# Fitting a nanobody to mycobacteriophage D29 Gp61

The target is Gp61 from mycobacteriophage D29: MNRVAVIGNTNWQNKRKVQETLQMLKKKFGEELIVVGAGGNEGANSMVRKYALEFAIQYEEYNPSFSGYNMYSAMPESYYGKSYHFSQLHHRMKLIAERCDYMMILTNEMQLDPVLQTAWTKTKKLNKPVVILG

The starting nanobody, numbered sequentially along its chain, is: QVQLVESGGGLVQAGGSLRLSCTASGYTGSFNVMAWYRQAPGKERELVAAIAIGGSTNYADSVKGRFTISRDNTKNTVSLQMDSLKPEDTAVYYCNAVAGIDGGYVTRYFWGQGTQVTVSS

Predicted starting complex, target first:
């Protein structure tokens, strides 16, 4: 199995780039591909989830169990114990970096936002390939 | 590698019933939450029903009273009994399983490939 993390920022609008990236990965890895996403309701992460599922690509997601960042939270807020801290967004990025074999970051900004910076830094520290696509 | 495989979809007349099933393989633990989502063409994927390991359930308003979710924790299987089906229920139905980290701070989501449900009028 080949786990490729595909994550990005919330203001990403280029859905065609996401589609092309996922189709290229599917062509390269076939049934061995697992896309690892960060989820959320906007931007690159939402598109990655949407198109991975539409293209029948195996998909894993790491996201806080409850938050405004998780539109697919299946249980009511009370089930999850109510706590949400911004640090959970950073922690999920460390888990994604540990889980993946490769990482791709979609951003149209010169500087990585703090959450994406965490993903980059951890993946680099683990000596795993990481690329930025714009 | 975790795989979720859905079954039980098909073509059914309005007012009829279907039972969907989903079995997870490649995971030795229990999932905190198992759920069914659906996606009709041109629409966003939406929650249909969810069931937690302790038995608590959550249903979309549009299916309350018609659909019943259940799970078998020993087999990592979730089922959806769909009664009184309407054409509006036509969609690809996706199995979802959630394996949380302690305290529910971070979760992993696994998704099935989907099964088509078509309700003709």

Every structure here is modelled, and every binding outcome is a prediction from the modelled interface, not a measurement.

## Contacts from CDR2 and CDR3

With histidine in place of Ala52 and arginine in place of Thr107, predicted binding is probably weaker. In the binder's CDR2 loop, Ala52 rests against target Met75 and Tyr79, whereas histidine finds no lasting partner. In CDR3, the backbone hydrogen bond at position 107 moves from target Asn63 to Glu61. The binder shifts, gaining a salt bridge from its Asp102 to target Arg99 but losing the contact between its Val33 and target Met75. The starting design remains the baseline.

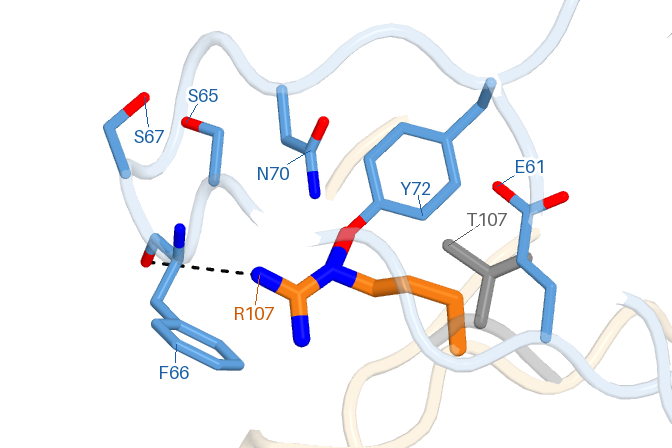
Arginine in place of Thr107 near target Glu61, Ser65 and Asn70, with the old binder laid onto the new pose (old side chain gray, new one orange, target residues blue). These views use one predicted model apiece and draw its polar contacts as dashes; the text counts only contacts that most of the models share.

Serine in place of Tyr105, together with phenylalanine in place of Tyr109, is expected to leave affinity about the same. These CDR3 edits give up packing against target Gln88 and a hydrogen bond to Asn70. In exchange, the serine and phenylalanine pair their backbones with target Ser65 and Glu61, respectively, and the phenylalanine lies against Glu61, Asn70 and Tyr72. Gains and losses may cancel, and neither edit is kept.

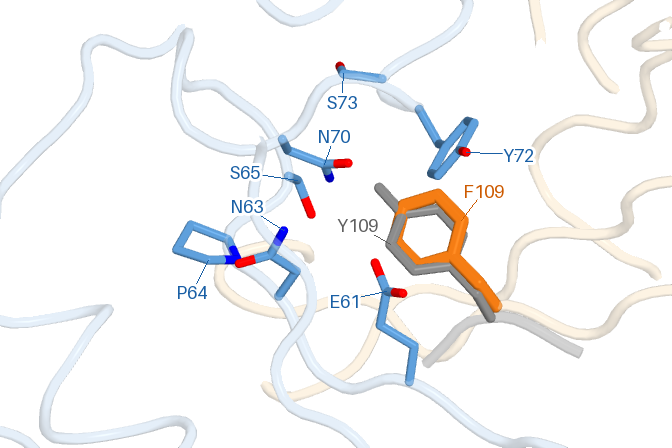
Phenylalanine in place of Tyr109, beside target Glu61, Asn70 and Tyr72.

## The surface around target Ala74 and Met75

The short version for isoleucine in place of Ala50 and tyrosine in place of Ala52: much worse predicted binding. The two CDR2 alanines sit against target Ala74, Met75 and Tyr79, while the mutant cannot be placed reliably on the target. A close fit made by methyl groups may leave little room for larger side chains.

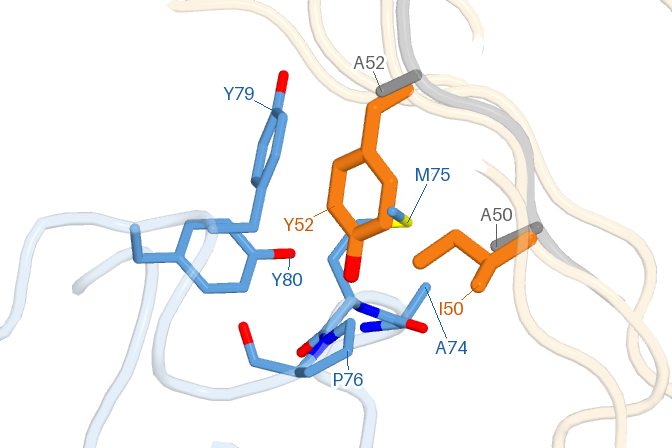
Isoleucine in place of Ala50 and tyrosine in place of Ala52, laid onto the earlier pose near target Ala74, Met75 and Tyr79.

With phenylalanine in place of Ala35 and glutamate in place of Ile101, computed binding goes down sharply. Binder Ala35 in CDR1 only grazes target Ala74, as Ile101 in CDR3 does target Leu95. No convincing complex emerges, and such faint contacts do not explain the loss. Crowding by the ring, or a charge beside a nonpolar leucine, could be responsible.

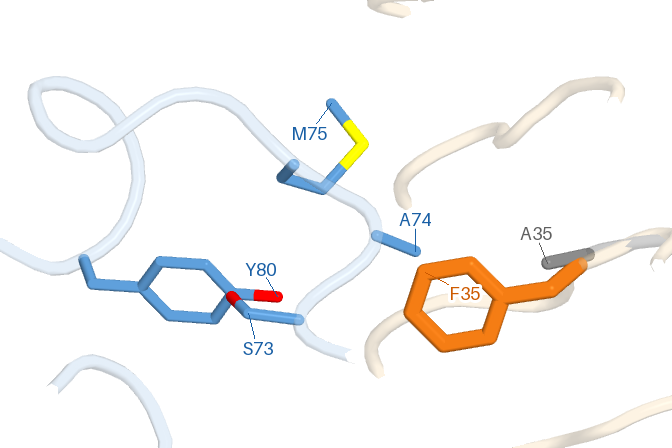
Phenylalanine in place of Ala35, overlaid on the earlier pose beside target Ser73, Ala74 and Met75.

It seems that tryptophan in place of Val33 and methionine in place of Tyr105 are, together, very unfavorable to predicted binding. In the baseline, the CDR1 valine meets target Met75 and the CDR3 tyrosine meets target Gln88. The mutant's position is uncertain. Since an earlier mutant tolerates losing Tyr105, the bulky tryptophan is the likelier suspect, though it is not tested alone.

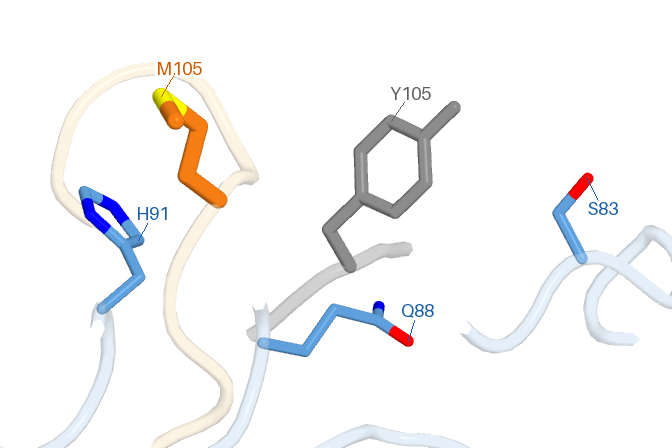
Methionine in place of Tyr105, laid onto the earlier pose near target Ser83, Gln88 and His91.

## CDR3 along target Tyr62 to Ser65

Next come isoleucine in place of Gly104 and glutamate in place of Arg108. Predicted call: greatly reduced binding. The glycine's backbone hydrogen-bonds to target Ser65, and the arginine lies against target Tyr62, close to the similarly charged Arg99. Reversing the charge might seem helpful, yet the mutant has no dependable placement. Lost arginine packing or a stiffer loop may outweigh any relief from repulsion.

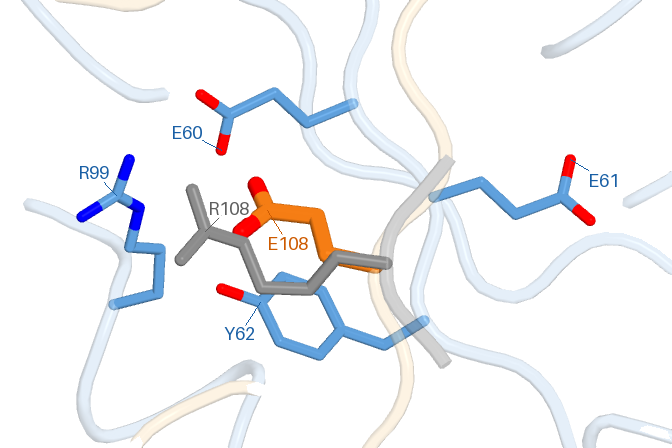
Glutamate in place of Arg108, overlaid on the earlier pose near target Glu60, Tyr62 and Arg99.

After putting methionine in place of Ala50 and arginine in place of Thr107, modelled binding is weaker. The alanine contacts target Ala74, while the threonine pairs its backbone with target Asn63 and leans on Ser65. Both replacements are much longer and may not fit, but the complex is too uncertain to show where they go.

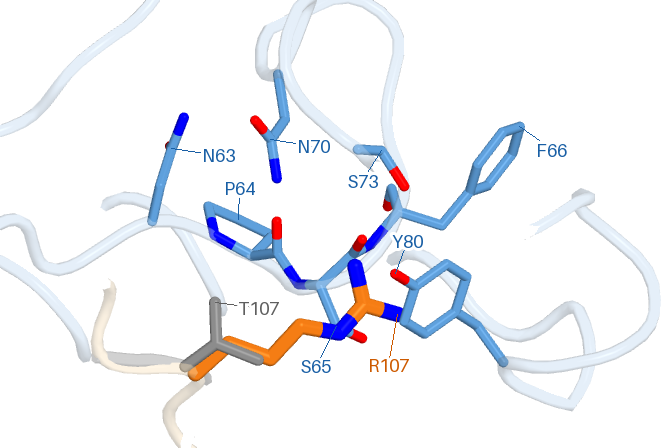
Arginine in place of Thr107, laid onto the earlier pose beside target Asn63, Ser65 and Asn70.

Asparagine in place of Gly104, with glycine in place of Tyr105, is expected to raise affinity. Position 104 trades its backbone bond to target Ser65 for a hydrogen bond and packing with His91. The new glycine only brushes the target, but neighboring binder Val106 gains contact with target Asn63 and Gln88, and binder Gln1 reaches target Ile34. Removing the tyrosine ring from beside Gln88 may let the loop settle closer. Both edits enter the baseline.

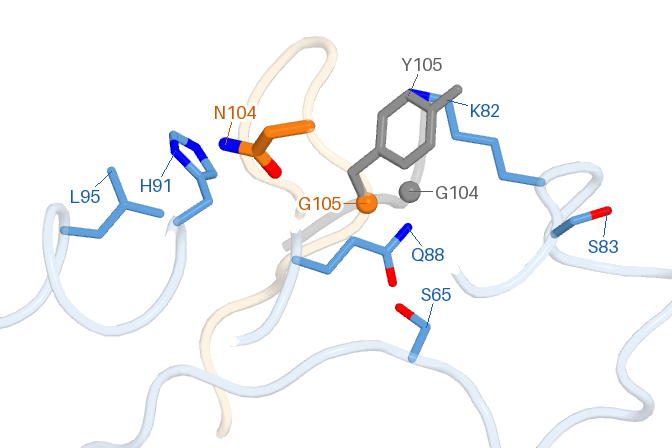
Asparagine in place of Gly104 and glycine in place of Tyr105, near target Ser65, Gln88 and His91.

## The CDR2 edge and the CDR3 loop

In short, threonine in place of Ala50 with aspartate in place of Gly103 gives far worse predicted binding. The alanine sits on target Ala74, and the glycine skims target Lys82. Aspartate could in principle attract that lysine, but no reliable arrangement appears. Even modest growth at position 50 may be costly, or the loop may need glycine's flexibility.

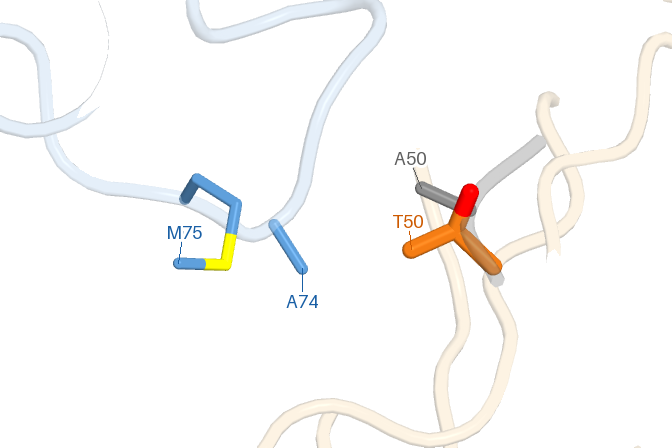
Threonine in place of Ala50, beside target Ala74 and Met75.

For lysine in place of Ser56 and serine in place of Arg108, computed binding drops steeply. The baseline's CDR2 serine makes only glancing contact with target Met75, whereas its arginine rests on target Tyr62. The mutant lacks a well-defined docking position. A short serine probably cannot cover the aromatic ring as arginine does, although the new lysine may share the blame.

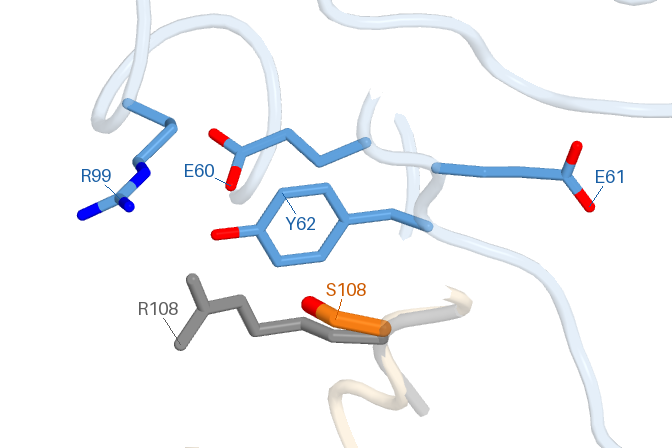
Serine in place of Arg108, overlaid on the earlier pose near target Glu60, Tyr62 and Arg99.

Placed in the baseline, isoleucine in place of Ala52 and serine in place of Asn104 appear unfavorable to modelled binding. Isoleucine keeps the contact with target Tyr79 and adds Met75, and binder Arg45 picks up target Leu53. Serine, however, loses the hydrogen bond and packing with target His91. That loss plausibly outweighs the gains, and the baseline keeps Ala52 and Asn104.

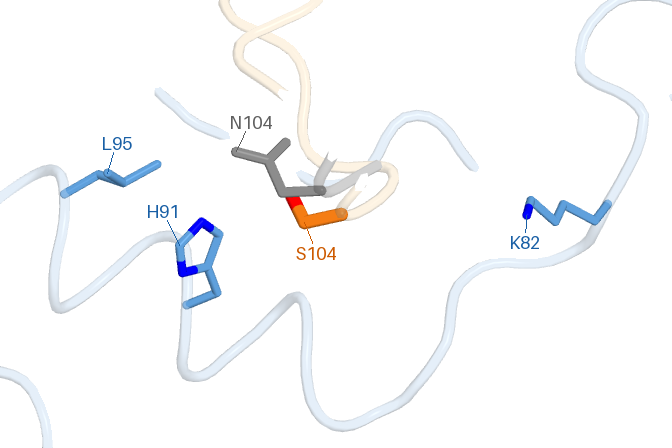
Serine in place of Asn104, near target Lys82, His91 and Leu95.

## The middle of CDR3

Now consider leucine in place of Gly105 and arginine in place of Thr107. The prediction is much reduced binding. Leucine, like glycine, scarcely engages the target. As in the first mutant, Arg107 pairs its backbone with target Glu61 instead of Asn63, and the binder shifts. Some new contacts form, but binder Asn32 and Val33 let go of target Tyr79. The repeat suggests that arginine here pulls the loop out of register.

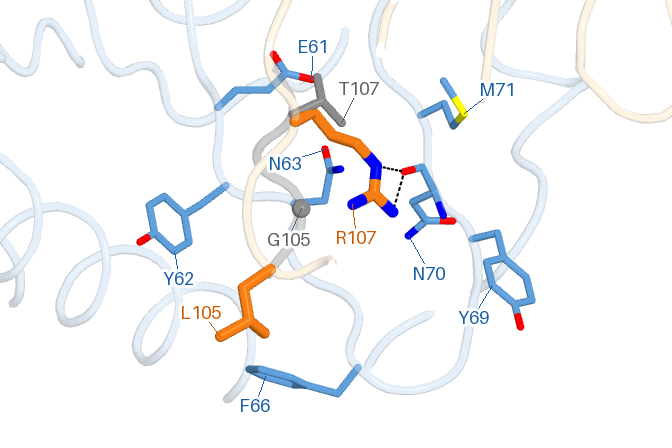
Leucine in place of Gly105 and arginine in place of Thr107 near target Glu61, Asn63 and Asn70, with the old binder laid onto the new pose.

With glycine in place of Asn104 and isoleucine in place of Val106, predicted binding is weaker. The valine nestles among target Tyr62, Asn63, Gln88, His91, Arg92 and Leu95, and isoleucine keeps all of these while adding Pro64. Glycine makes a backbone bond to target Gln88 but surrenders asparagine's hold on His91. That lost hold is again a plausible cause, though crowding by isoleucine remains possible.

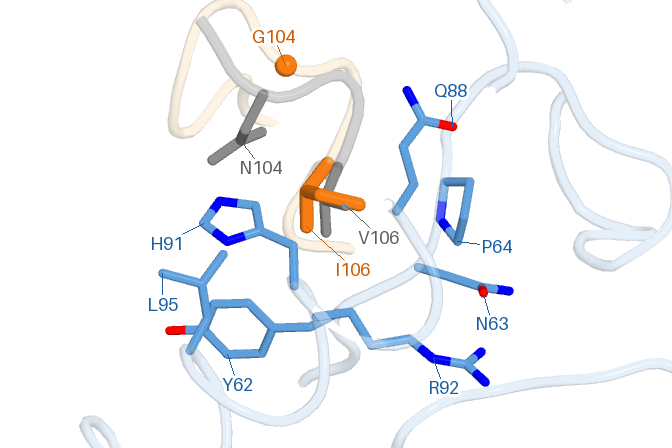
Glycine in place of Asn104 and isoleucine in place of Val106, among target Tyr62, Pro64, Gln88, His91 and Leu95.

Serine in place of Gly105, with asparagine in place of Val106, is expected to lower affinity greatly. The glycine touches the target only lightly, while the valine fills the space between target Tyr62 and the helix carrying Leu95. No trustworthy complex results. Burying a polar amide without suitable hydrogen-bond partners is costly, which makes the asparagine a reasonable suspect.

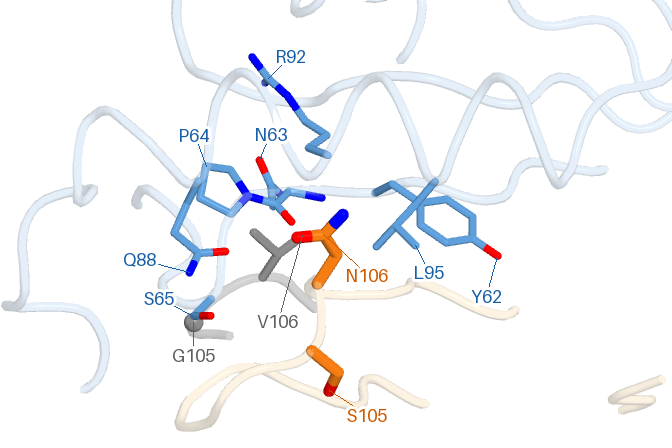
Serine in place of Gly105 and asparagine in place of Val106, near target Tyr62, Ser65, Gln88 and Leu95.

## CDR3 near target Tyr80, His91 and Leu95

The short version for leucine in place of Gly100 and leucine in place of Asn104: better predicted binding. Binder Gly100 has no steady partner, but Leu100 reaches the aromatic target residue Tyr80. Binder Leu104 loses the hydrogen bond to target His91 yet still lies against it, and its backbone bonds to Gln88. Binder Thr107 also gains a hydrogen bond to the backbone of target Asn63. Covering His91 may matter more than bonding to it, although the two edits cannot be separated. Both leucines join the baseline.

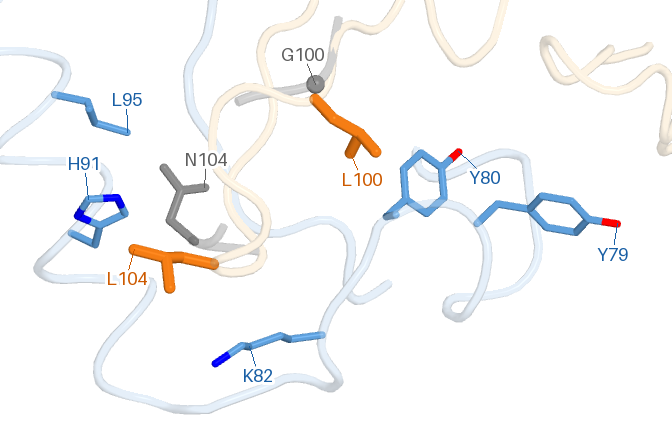
Leucine in place of both Gly100 and Asn104, near target Tyr80, His91 and Leu95.

With threonine in place of Gly105 and asparagine in place of Arg108, computed binding falls a long way. In this baseline, the glycine pairs its backbone with target Ser65. The arginine forms a salt bridge with target Glu60 and both hydrogen-bonds to and rests on Tyr62. The mutant cannot be positioned with confidence. Asparagine lacks arginine's reach and charge, and branched threonine may also strain the loop.

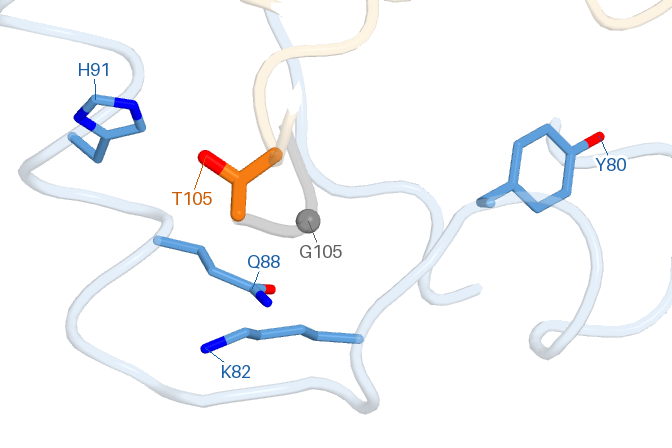
Threonine in place of Gly105, laid onto the earlier pose near target Lys82, Gln88 and His91.

Arginine in place of Leu100 and phenylalanine in place of Ile101 seem strongly unfavorable to modelled binding. The leucine covers target Tyr80, and the isoleucine now fits against target Tyr62 and Leu95. With no clear binding mode for the mutant, we can only infer that the added charge or the larger ring disturbs this packing.

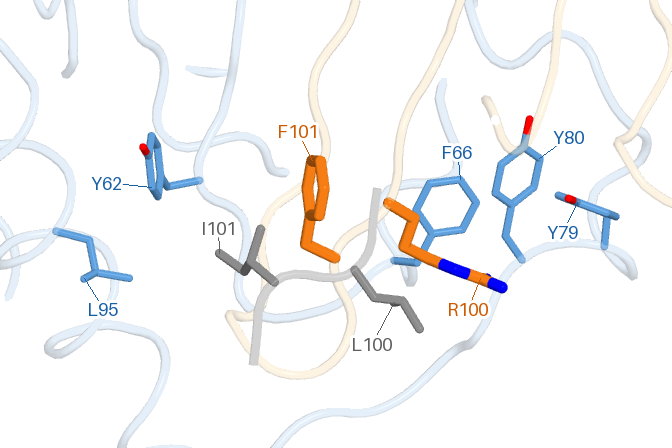
Arginine in place of Leu100 and phenylalanine in place of Ile101, near target Tyr62, Tyr80 and Leu95.

Take valine in place of Ile101 and tryptophan in place of Asp102. Predicted call: reduced binding. The shorter valine keeps target Leu95 but no longer reaches Tyr62. Tryptophan gives up aspartate's hydrogen bond to target His91 and finds no stable contact, while binder Tyr109 loses its packing against target Asn63. Either edit could account for the decline, and neither is kept.

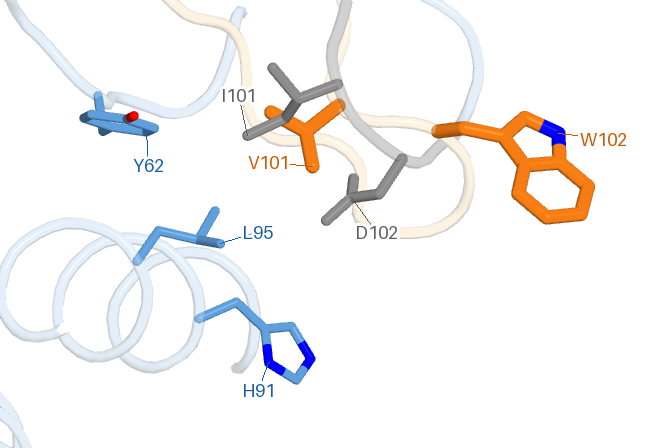
Valine in place of Ile101 and tryptophan in place of Asp102, beside target Tyr62, His91 and Leu95.

## The whole interface

The best design overall is: QVQLVESGGGLVQAGGSLRLSCTASGYTGSFNVMAWYRQAPGKERELVAAIAIGGSTNYADSVKGRFTISRDNTKNTVSLQMDSLKPEDTAVYYCNAVALIDGLGVTRYFWGQGTQVTVSS

It carries leucine in place of Gly100, leucine in place of Gly104 and glycine in place of Tyr105. Its predicted binding is far better than the starting design's, and its interface is modelled with moderate confidence.

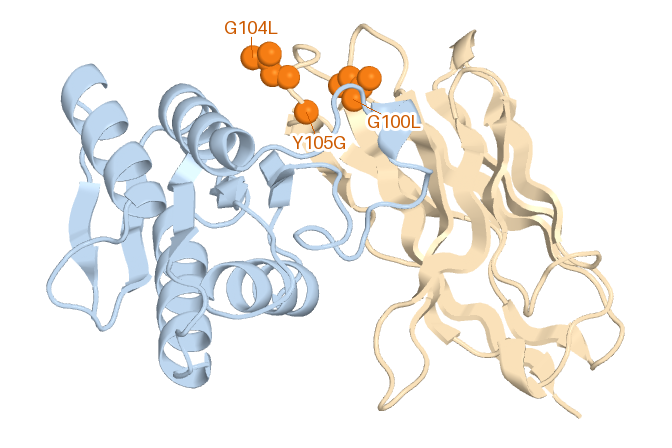
The final complex, with the target pale blue, the binder pale orange and the side chains that differ from the start shown as orange spheres.

Because every mutant pairs two edits, preferences at single positions are inferences. The predictions favor a CDR3 whose backbone pairs with the target, through binder Gly105, Thr107 and Tyr109 opposite target Ser65, Asn63 and Glu61. Around that pairing they favor medium-sized nonpolar side chains: Leu100 on target Tyr80, Leu104 on target His91, and Ile101 and Val106 against target Tyr62 and Leu95. Asparagine also serves at position 104, where reaching His91 seems to be what counts. Binder Asp102 supplies a hydrogen bond to that histidine, and binder Arg108 engages target Glu60 and Tyr62 despite the nearby Arg99.

Outside CDR3, the predictions favor small residues at binder positions 50 and 52, facing target Ala74 and Tyr79. The binder's framework residues Tyr37 and Trp111 add aromatic packing on target Tyr72, though no mutant tests them. The changes that accompany worse predicted binding, and so are the ones to avoid, are added bulk at binder positions 33, 35, 50 and 52, arginine at 107, a polar residue at 106, and replacement of Ile101 or Arg108.